# Designing a minibinder against a Phascolarctobacterium phage protein

The target is a phage protein from Phascolarctobacterium, or possibly one domain of it.

Target sequence: MAGLAKEFEQLGCWESATEEENIVIYGMDFEDEKVFIVFTDDMGKTPVDAKASLVAACYSEDDCFYWGKELENFAAWQHMCNEYKPGSSALLHALEVYELPKNKTK

Starting binder: MSEREMIEYLYERLSELFEELDEEERVMRESVENLMDFLKRYLDSGEDGARRAISPARVSLDRIMRRLRRRQ

A model of the two together, with the target as the first chain:
Amino acid sequence: MAGLAKEFEQLGCWESATEEENIVIYGMDFEDEKVFIVFTDDMGKTPVDAKASLVAACYSEDDCFYWGKELENFAAWQHMCNEYKPGSSALLHALEVYELPKNKTK
Amino acid sequence: MSEREMIEYLYERLSELFEELDEEERVMRESVENLMDFLKRYLDSGEDGARRAISPARVSLDRIMRRLRRRQ
């Protein structure tokens, strides 16, 4: 099963293979900030389940790790991409400040 | 293996890698330090935040090791 490859591509994400574990990761470049985001499942492997947690990790263009963030699921990422332009500073900021949902009100 | 034990293992692996990196590998050394600091927060908290730490550590180890093996 191809998992989420087409879904990530439709949101403007690139795809990259890794060598040692036959793992595919997805990512998005943020040119103005000179960083990129990598998406995996919660164990650092290919995201294949849209209902499972999705982990985002931010790196410099030289592969220096800056921060990591847990998203509730693929839909949380998709929703951000519907609100903010792919690759934009606003999208990166939304991801950076994202917190897992809490049902406090509403 | 518990999530805490996995984070401790990853922390140790990163520490070993840091000792192996040449001084001139400044970007990779900085990345390893950032990851170790990130993991330490979860180790000190003892909380269910491990999911946010395990993936970035594995991905970063893979990318660093790929760069070291692909030195041209």
């Amino acid at each position: 099963m191809a998992g989420l490859a087409k879904e990530f591509e439709q949101l403007g994400c690139w795809e990259s293979a890794t060598e040692e574990e036959n793992i595919v990761i997805y990512g998005m470049d943020f040119e103005d900030e000179k960083v990129f985001i990598v998406f995996t499942d919660d164990m650092g492997k290919t995201p294949v389940d849209a209902k499972a947690s999705l982990v985002a990790a931010c790196y410099s263009e030289d592969d220096c790790f800056y921060w990591g963030k847990e998203l509730e699921n693929f839909a949380a990422w998709q929703h951000m991409c519907n609100e903010y332009k792919p690759g934009s500073s606003a999208l990166l900021h939304a991801l950076e400040v994202y917190e897992l949902p809490k049902n406090k009100t509403k | 293996m518990s999530e805490r034990e996995m984070i401790e293992y990853l922390y140790e692996r990163l520490s070993e890698l840091f000792e192996e990196l040449d001084e001139e590998e400044r970007v990779m050394r900085e990345s390893v330090e950032n990851l170790m600091d990130f993991l330490k927060r979860y180790l000190d908290s003892g909380e269910d935040g491990a999911r946010r730490a395990i993936s970035p550590a594995r991905v970063s180890l893979d990318r660093i090791m790929r760069r070291l093996r692909r030195r041209q």

Every structure and binding effect described here is computed rather than measured.

## The target's acidic loops

Problem: What happens with tyrosine in place of Arg67 and glutamine in place of Arg69, both in binder helix 3?

Solution: Predicted binding is essentially unchanged, so the starting binder remains the working design. The arginines' salt bridges to target Asp63 and Glu19, respectively, disappear, suggesting that neither is essential.

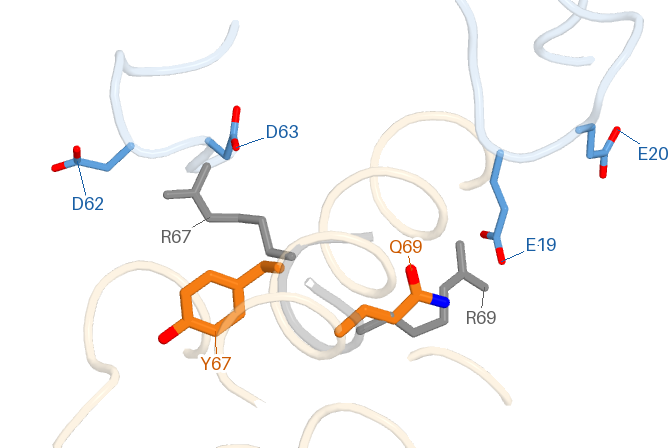
Tyr67 and Gln69 with target Glu19 and Asp63; old side chains are gray, new ones orange and target residues blue. The close-ups each come from a single predicted structure, whose polar contacts are dashed; the description keeps to bonds found in a majority of the models.

Problem: How does a variant fare with tryptophan in place of Arg51 and glutamine in place of Arg70, in helix 3?

Solution: It is predicted to bind worse and is dropped. Arg51 forms a salt bridge with target Asp42, which tryptophan cannot, while Arg70 has no stable partner. Position 51 is the likelier cause, but the variant's placement is uncertain.

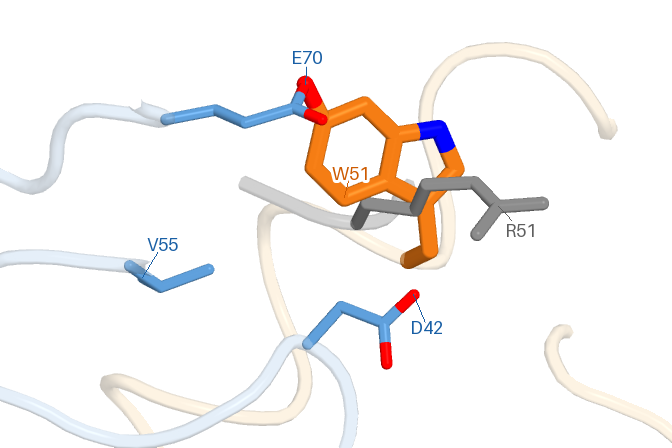
Tryptophan in place of Arg51, with target Asp42, Val55 and Glu70.

Problem: What about histidine in place of Val27, in binder helix 2?

Solution: This change is expected to hurt and is not kept. Valine rests against target Asp62 and Cys64. A larger, polar ring may fit poorly there, though no reliable bound structure emerges to show it.

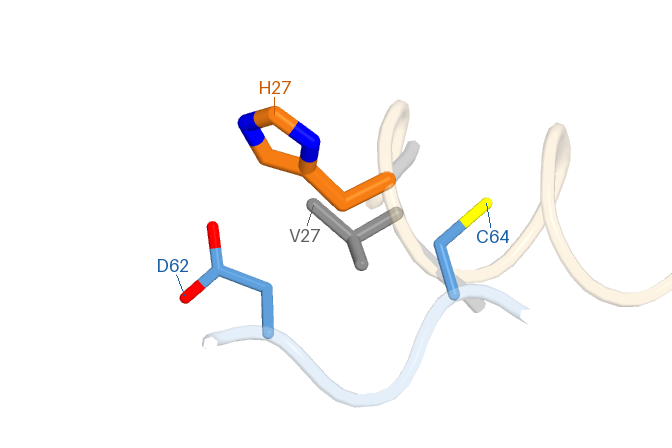
Histidine in place of Val27, with target Asp62 and Cys64.

## Around target Phe65 and Met43

Problem: What follows from isoleucine in place of Leu35 (helix 2) and arginine in place of Met65 (helix 3)?

Solution: The pair gives a predicted gain and enters the working design. Isoleucine lies against target Phe65 just as leucine does, and binder position 65 has no lasting contact either way. The contacts do not explain the gain.

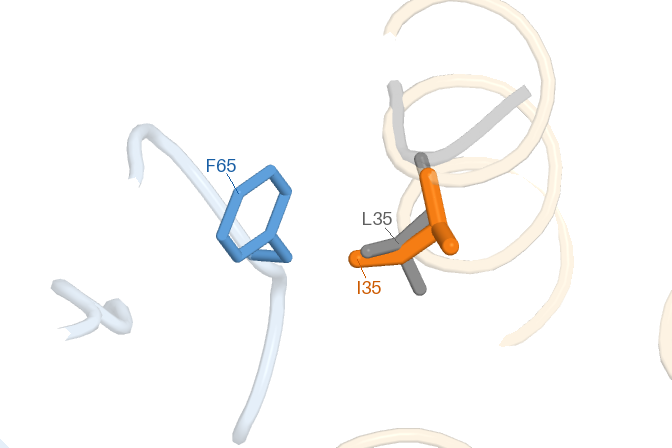
Isoleucine in place of Leu35, with target Phe65.

Problem: Does it matter if the binder has histidine in place of Phe38 (helix 2) and alanine in place of Ser55 (helix 3)?

Solution: Predicted binding stays level, and the working design stands. Histidine loses phenylalanine's contact with target Phe65. Alanine still touches target Val55 but lacks serine's hydrogen bond to target Thr40. New contacts elsewhere, including binder Met28 against target Cys64, may compensate.

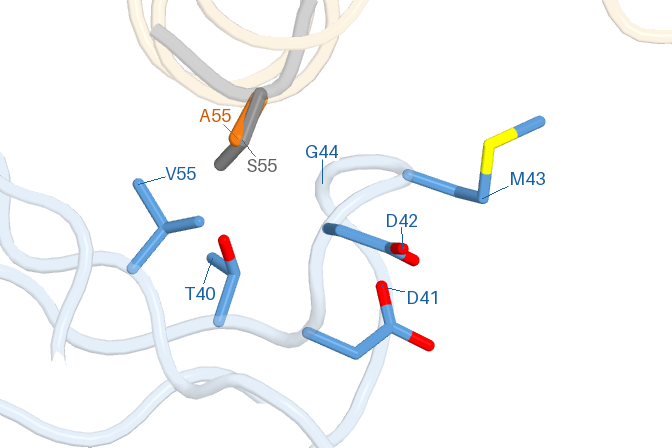
Alanine in place of Ser55, with target Thr40 and Val55.

Problem: How does the calculation treat alanine in place of Phe38 with glutamate in place of Arg63 (helix 3)?

Solution: The variant is strongly disfavored and discarded, with no dependable binding position. Alanine removes the ring that meets target Phe65. Arg63 touches target Phe36 and pairs with target Asp63, which would probably repel glutamate. Either change could be responsible.

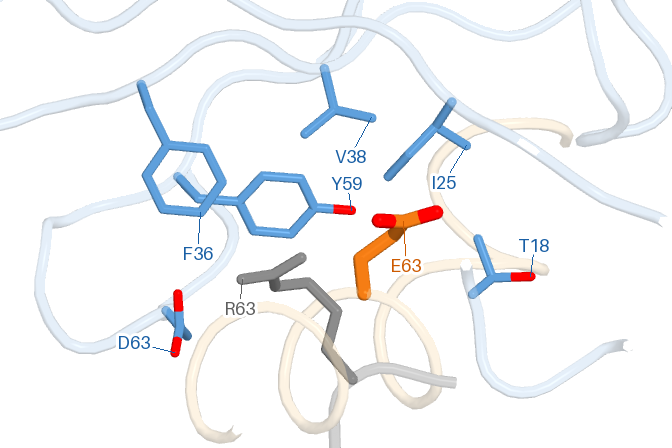
Glutamate in place of Arg63, with target Phe36, Tyr59 and Asp63.

Problem: What is the effect of methionine in place of Arg58 and leucine in place of Ser60, in helix 3?

Solution: A large loss is predicted, so neither stays. Arg58 pairs with target Glu20 and hydrogen-bonds to the target's Met43 backbone, while Ser60 hydrogen-bonds to target Tyr59. Neither greasy replacement can make those side-chain bonds, but without a settled structure the cause is unclear.

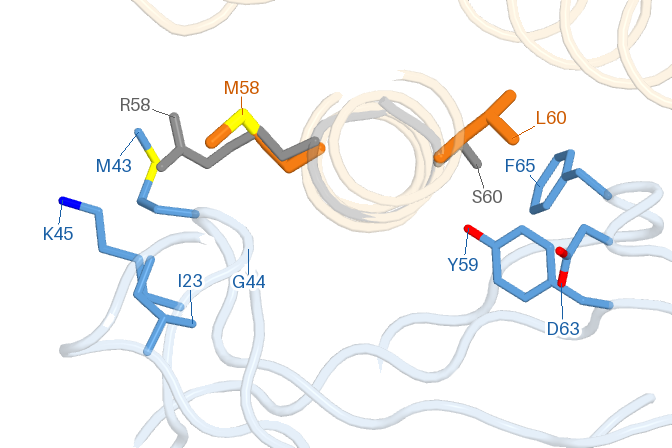
Met58 and Leu60 with target Met43, Gly44 and Tyr59.

Problem: What comes of aspartate in place of Ile54 and tyrosine in place of Arg66, also in helix 3?

Solution: This variant is predicted to bind much worse and is set aside. Ile54 lies against target Met43, a poor partner for a charged aspartate. Arg66 touches target Glu19 and hydrogen-bonds to the target's Ala17 backbone. Both explanations are tentative, as the variant cannot be placed reliably.

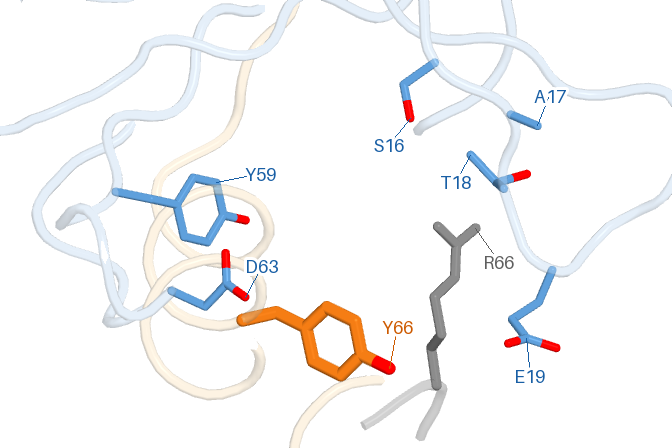
Tyrosine in place of Arg66, laid onto the earlier design's pose, with target Ala17 and Glu19.

## Target Tyr59 and the surrounding surface

Problem: How does the binder respond to arginine in place of Glu30 (helix 2) and threonine in place of Ser60?

Solution: Predicted binding is improved, and both join the working design. Position 30 still touches target Cys64, and its positive charge may better suit that acidic loop. Thr60 keeps the hydrogen bond to target Tyr59 and adds one through the backbone. Their contributions cannot be separated.

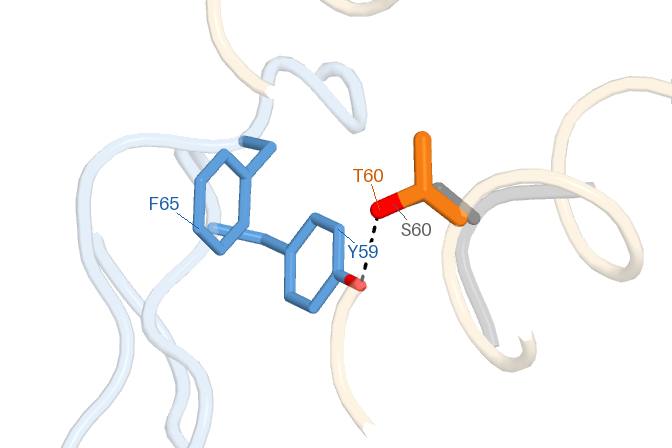
Threonine in place of Ser60, with target Tyr59 and Phe65.

Problem: What does phenylalanine in place of Arg63 do?

Solution: It is expected to help and is carried forward. The salt bridge to target Asp63 goes, but the ring keeps contact with target Phe36, Tyr59 and Asp63 and also reaches target Ile25 and Val38. Covering this hydrophobic strand surface apparently outweighs the charge pair.

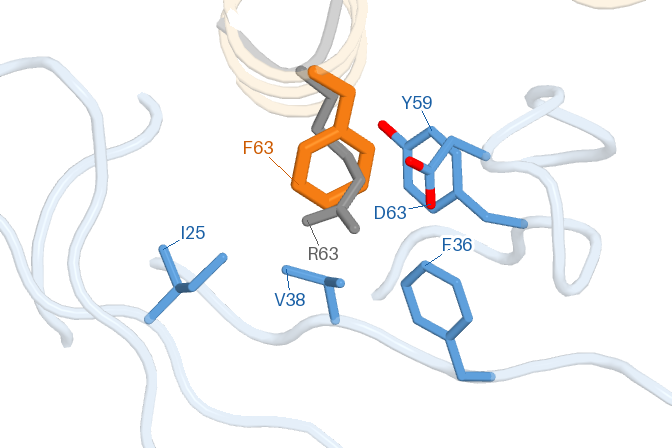
Phenylalanine in place of Arg63, with target Ile25, Phe36, Val38 and Tyr59.

Problem: What results from isoleucine in place of Arg51 and lysine in place of Arg52, in helix 3?

Solution: Predicted binding is reduced, and the arginines stay. The new side chains still touch target Asp42 and Glu70, but the salt bridges to both vanish, a plausible source of the loss.

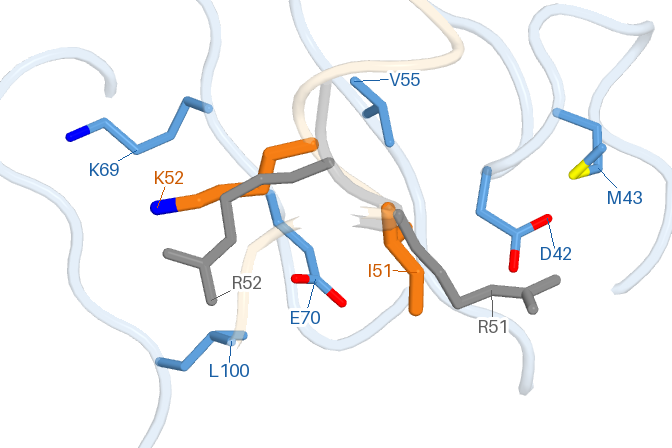
Ile51 and Lys52 with target Asp42 and Glu70.

Problem: What if the binder carries methionine in place of Arg58 and tyrosine in place of Phe63?

Solution: The calculation strongly disfavors the pair, which is dropped without a trustworthy bound structure. Tyrosine's hydroxyl might be awkward against target Ile25, Phe36 and Val38. However, Met58, which forfeits the bridge to target Glu20, also appears in an earlier large predicted loss.

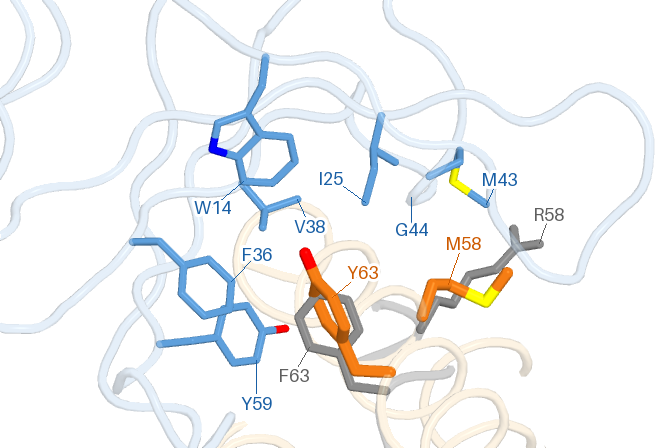
Tyr63 and Met58 with target Ile25, Phe36, Val38 and Met43.

## The flanking loops and strand edges

Problem: What is predicted for phenylalanine in place of Met6 (helix 1) and leucine in place of Arg30?

Solution: Predicted binding falls sharply, and neither is kept. Phe6 settles against target Met43, which methionine only grazes, but Leu30 loses target Cys64. Binder Ser31 and Asn34 also lose hydrogen bonds to the backbone of target Asp63 and Phe65, respectively, suggesting a loosened helix 2.

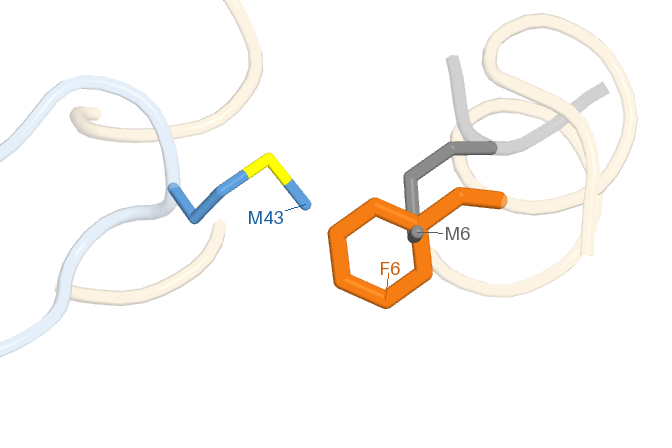
Phenylalanine in place of Met6, with target Met43.

Problem: How does a variant do with alanine in place of Glu3 (helix 1) and glycine in place of Ser55?

Solution: It is predicted to bind much better and becomes the working design. Position 3 has no stable target contact. Glycine gives up serine's hydrogen bond to target Thr40 and contact with target Val55, merely brushing target Thr40 and Gly44. Reduced crowding or less negative charge might help, but the contacts offer no explanation.

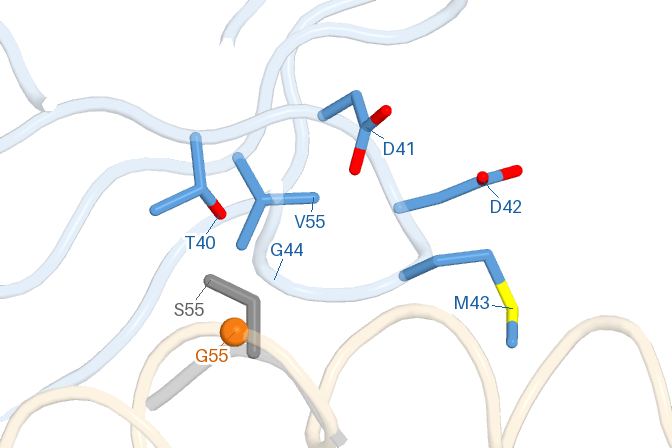
Glycine in place of Ser55, with target Thr40, Gly44 and Val55.

Problem: What happens with tyrosine in place of Phe38 and aspartate in place of Arg67?

Solution: Predicted binding barely moves, and neither is adopted. Tyrosine preserves the contacts with target Phe65 and Gly68. Asp67 puts a like charge beside target Asp63, but binder Arg66 takes over that salt bridge, perhaps cushioning the change.

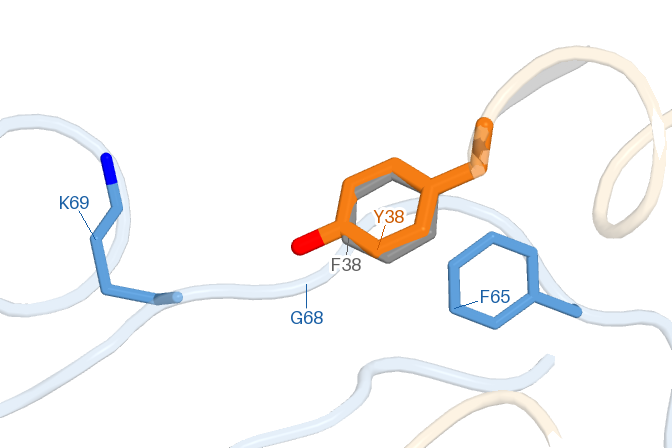
Tyrosine in place of Phe38, with target Phe65 and Gly68.

Problem: And lysine in place of Arg52, with valine in place of Arg67?

Solution: The calculation shows no clear preference, so the working design stands. Salt bridges to target Glu70 and Asp63 are lost, though lysine still touches Glu70. This tolerance points to position 51 as the likelier cause of the earlier predicted loss with Ile51 and Lys52.

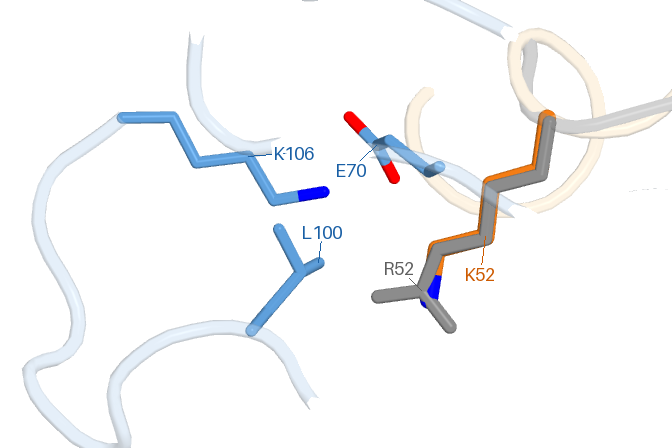
Lysine in place of Arg52, with target Glu70 and Leu100.

Problem: What is the result of valine in place of Ile35 and serine in place of Arg58?

Solution: Predicted binding is about the same, and neither is retained. Valine still meets target Phe65, while serine loses target Glu20 and Met43. Missing arginine contacts alone therefore seem insufficient to explain the Met58 variants; methionine itself or its companion changes may be responsible.

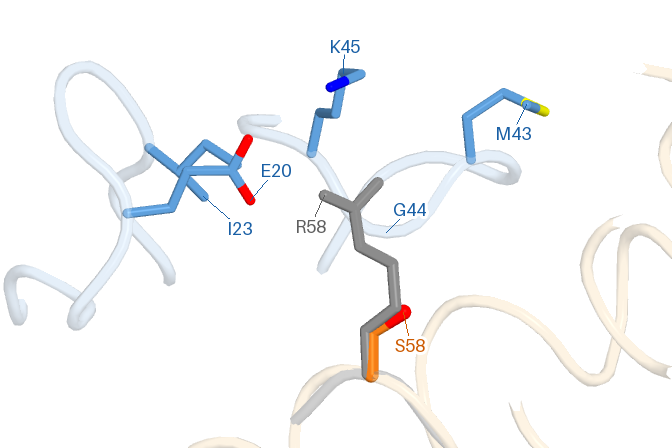
Serine in place of Arg58, with target Glu20, Met43 and Lys45.

Problem: What follows from tyrosine in place of Arg65 and serine in place of Arg66?

Solution: There is no real predicted gain or loss, so both arginines remain. Position 65 still makes no lasting contact. Ser66 trades a hydrogen bond to the target's Ala17 backbone for one to target Glu19, apparently an even exchange.

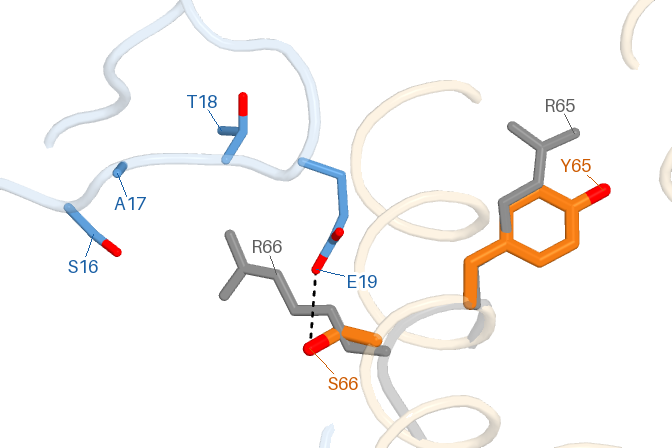
Ser66 and Tyr65 with target Ala17, Thr18 and Glu19.

## What this target wants from a binder

The best design carries Ala3, Arg30, Ile35, Gly55, Thr60, Phe63 and Arg65. It is predicted to bind much better than the start, with a confidently modelled interface.

Final binder: MSAREMIEYLYERLSELFEELDEEERVMRRSVENIMDFLKRYLDSGEDGARRAIGPARVTLDFIRRRLRRRQ

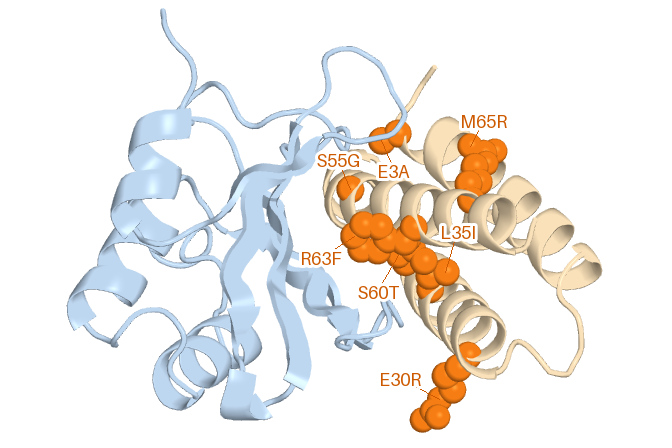
The final complex, with the target pale blue, the binder pale orange and side chains that differ from the start as orange spheres.

The predictions favor hydrophobic coverage of the target's strands. Phenylalanine at binder position 63, against target Ile25, Phe36 and Tyr59, is the only gain traced to a single change. Binder Pro56 and Val59 cover neighboring surface, though neither is varied. Small hydroxyl side chains suit position 60, beside target Tyr59, and the best design has glycine at 55 and isoleucine at 54.

Along helix 2, the calculations favor valine at 27 and arginine at 30, and accept branched hydrophobic residues at 35 and aromatic rings at 38. Binder Ser31 and Asn34 hold the backbone of the target's Asp63–Phe65 loop.

Among the salt bridges, binder Arg51 to target Asp42 seems most worth keeping, while arginines 52, 58, 66, 67 and 69 appear replaceable in some combinations. The predictions argue against histidine at 27. Leucine at 30 or 60, phenylalanine at 6, alanine at 38, aspartate at 54, methionine at 58, glutamate or tyrosine at 63 and tyrosine at 66 also deserve caution, although each is disfavored only as part of a pair.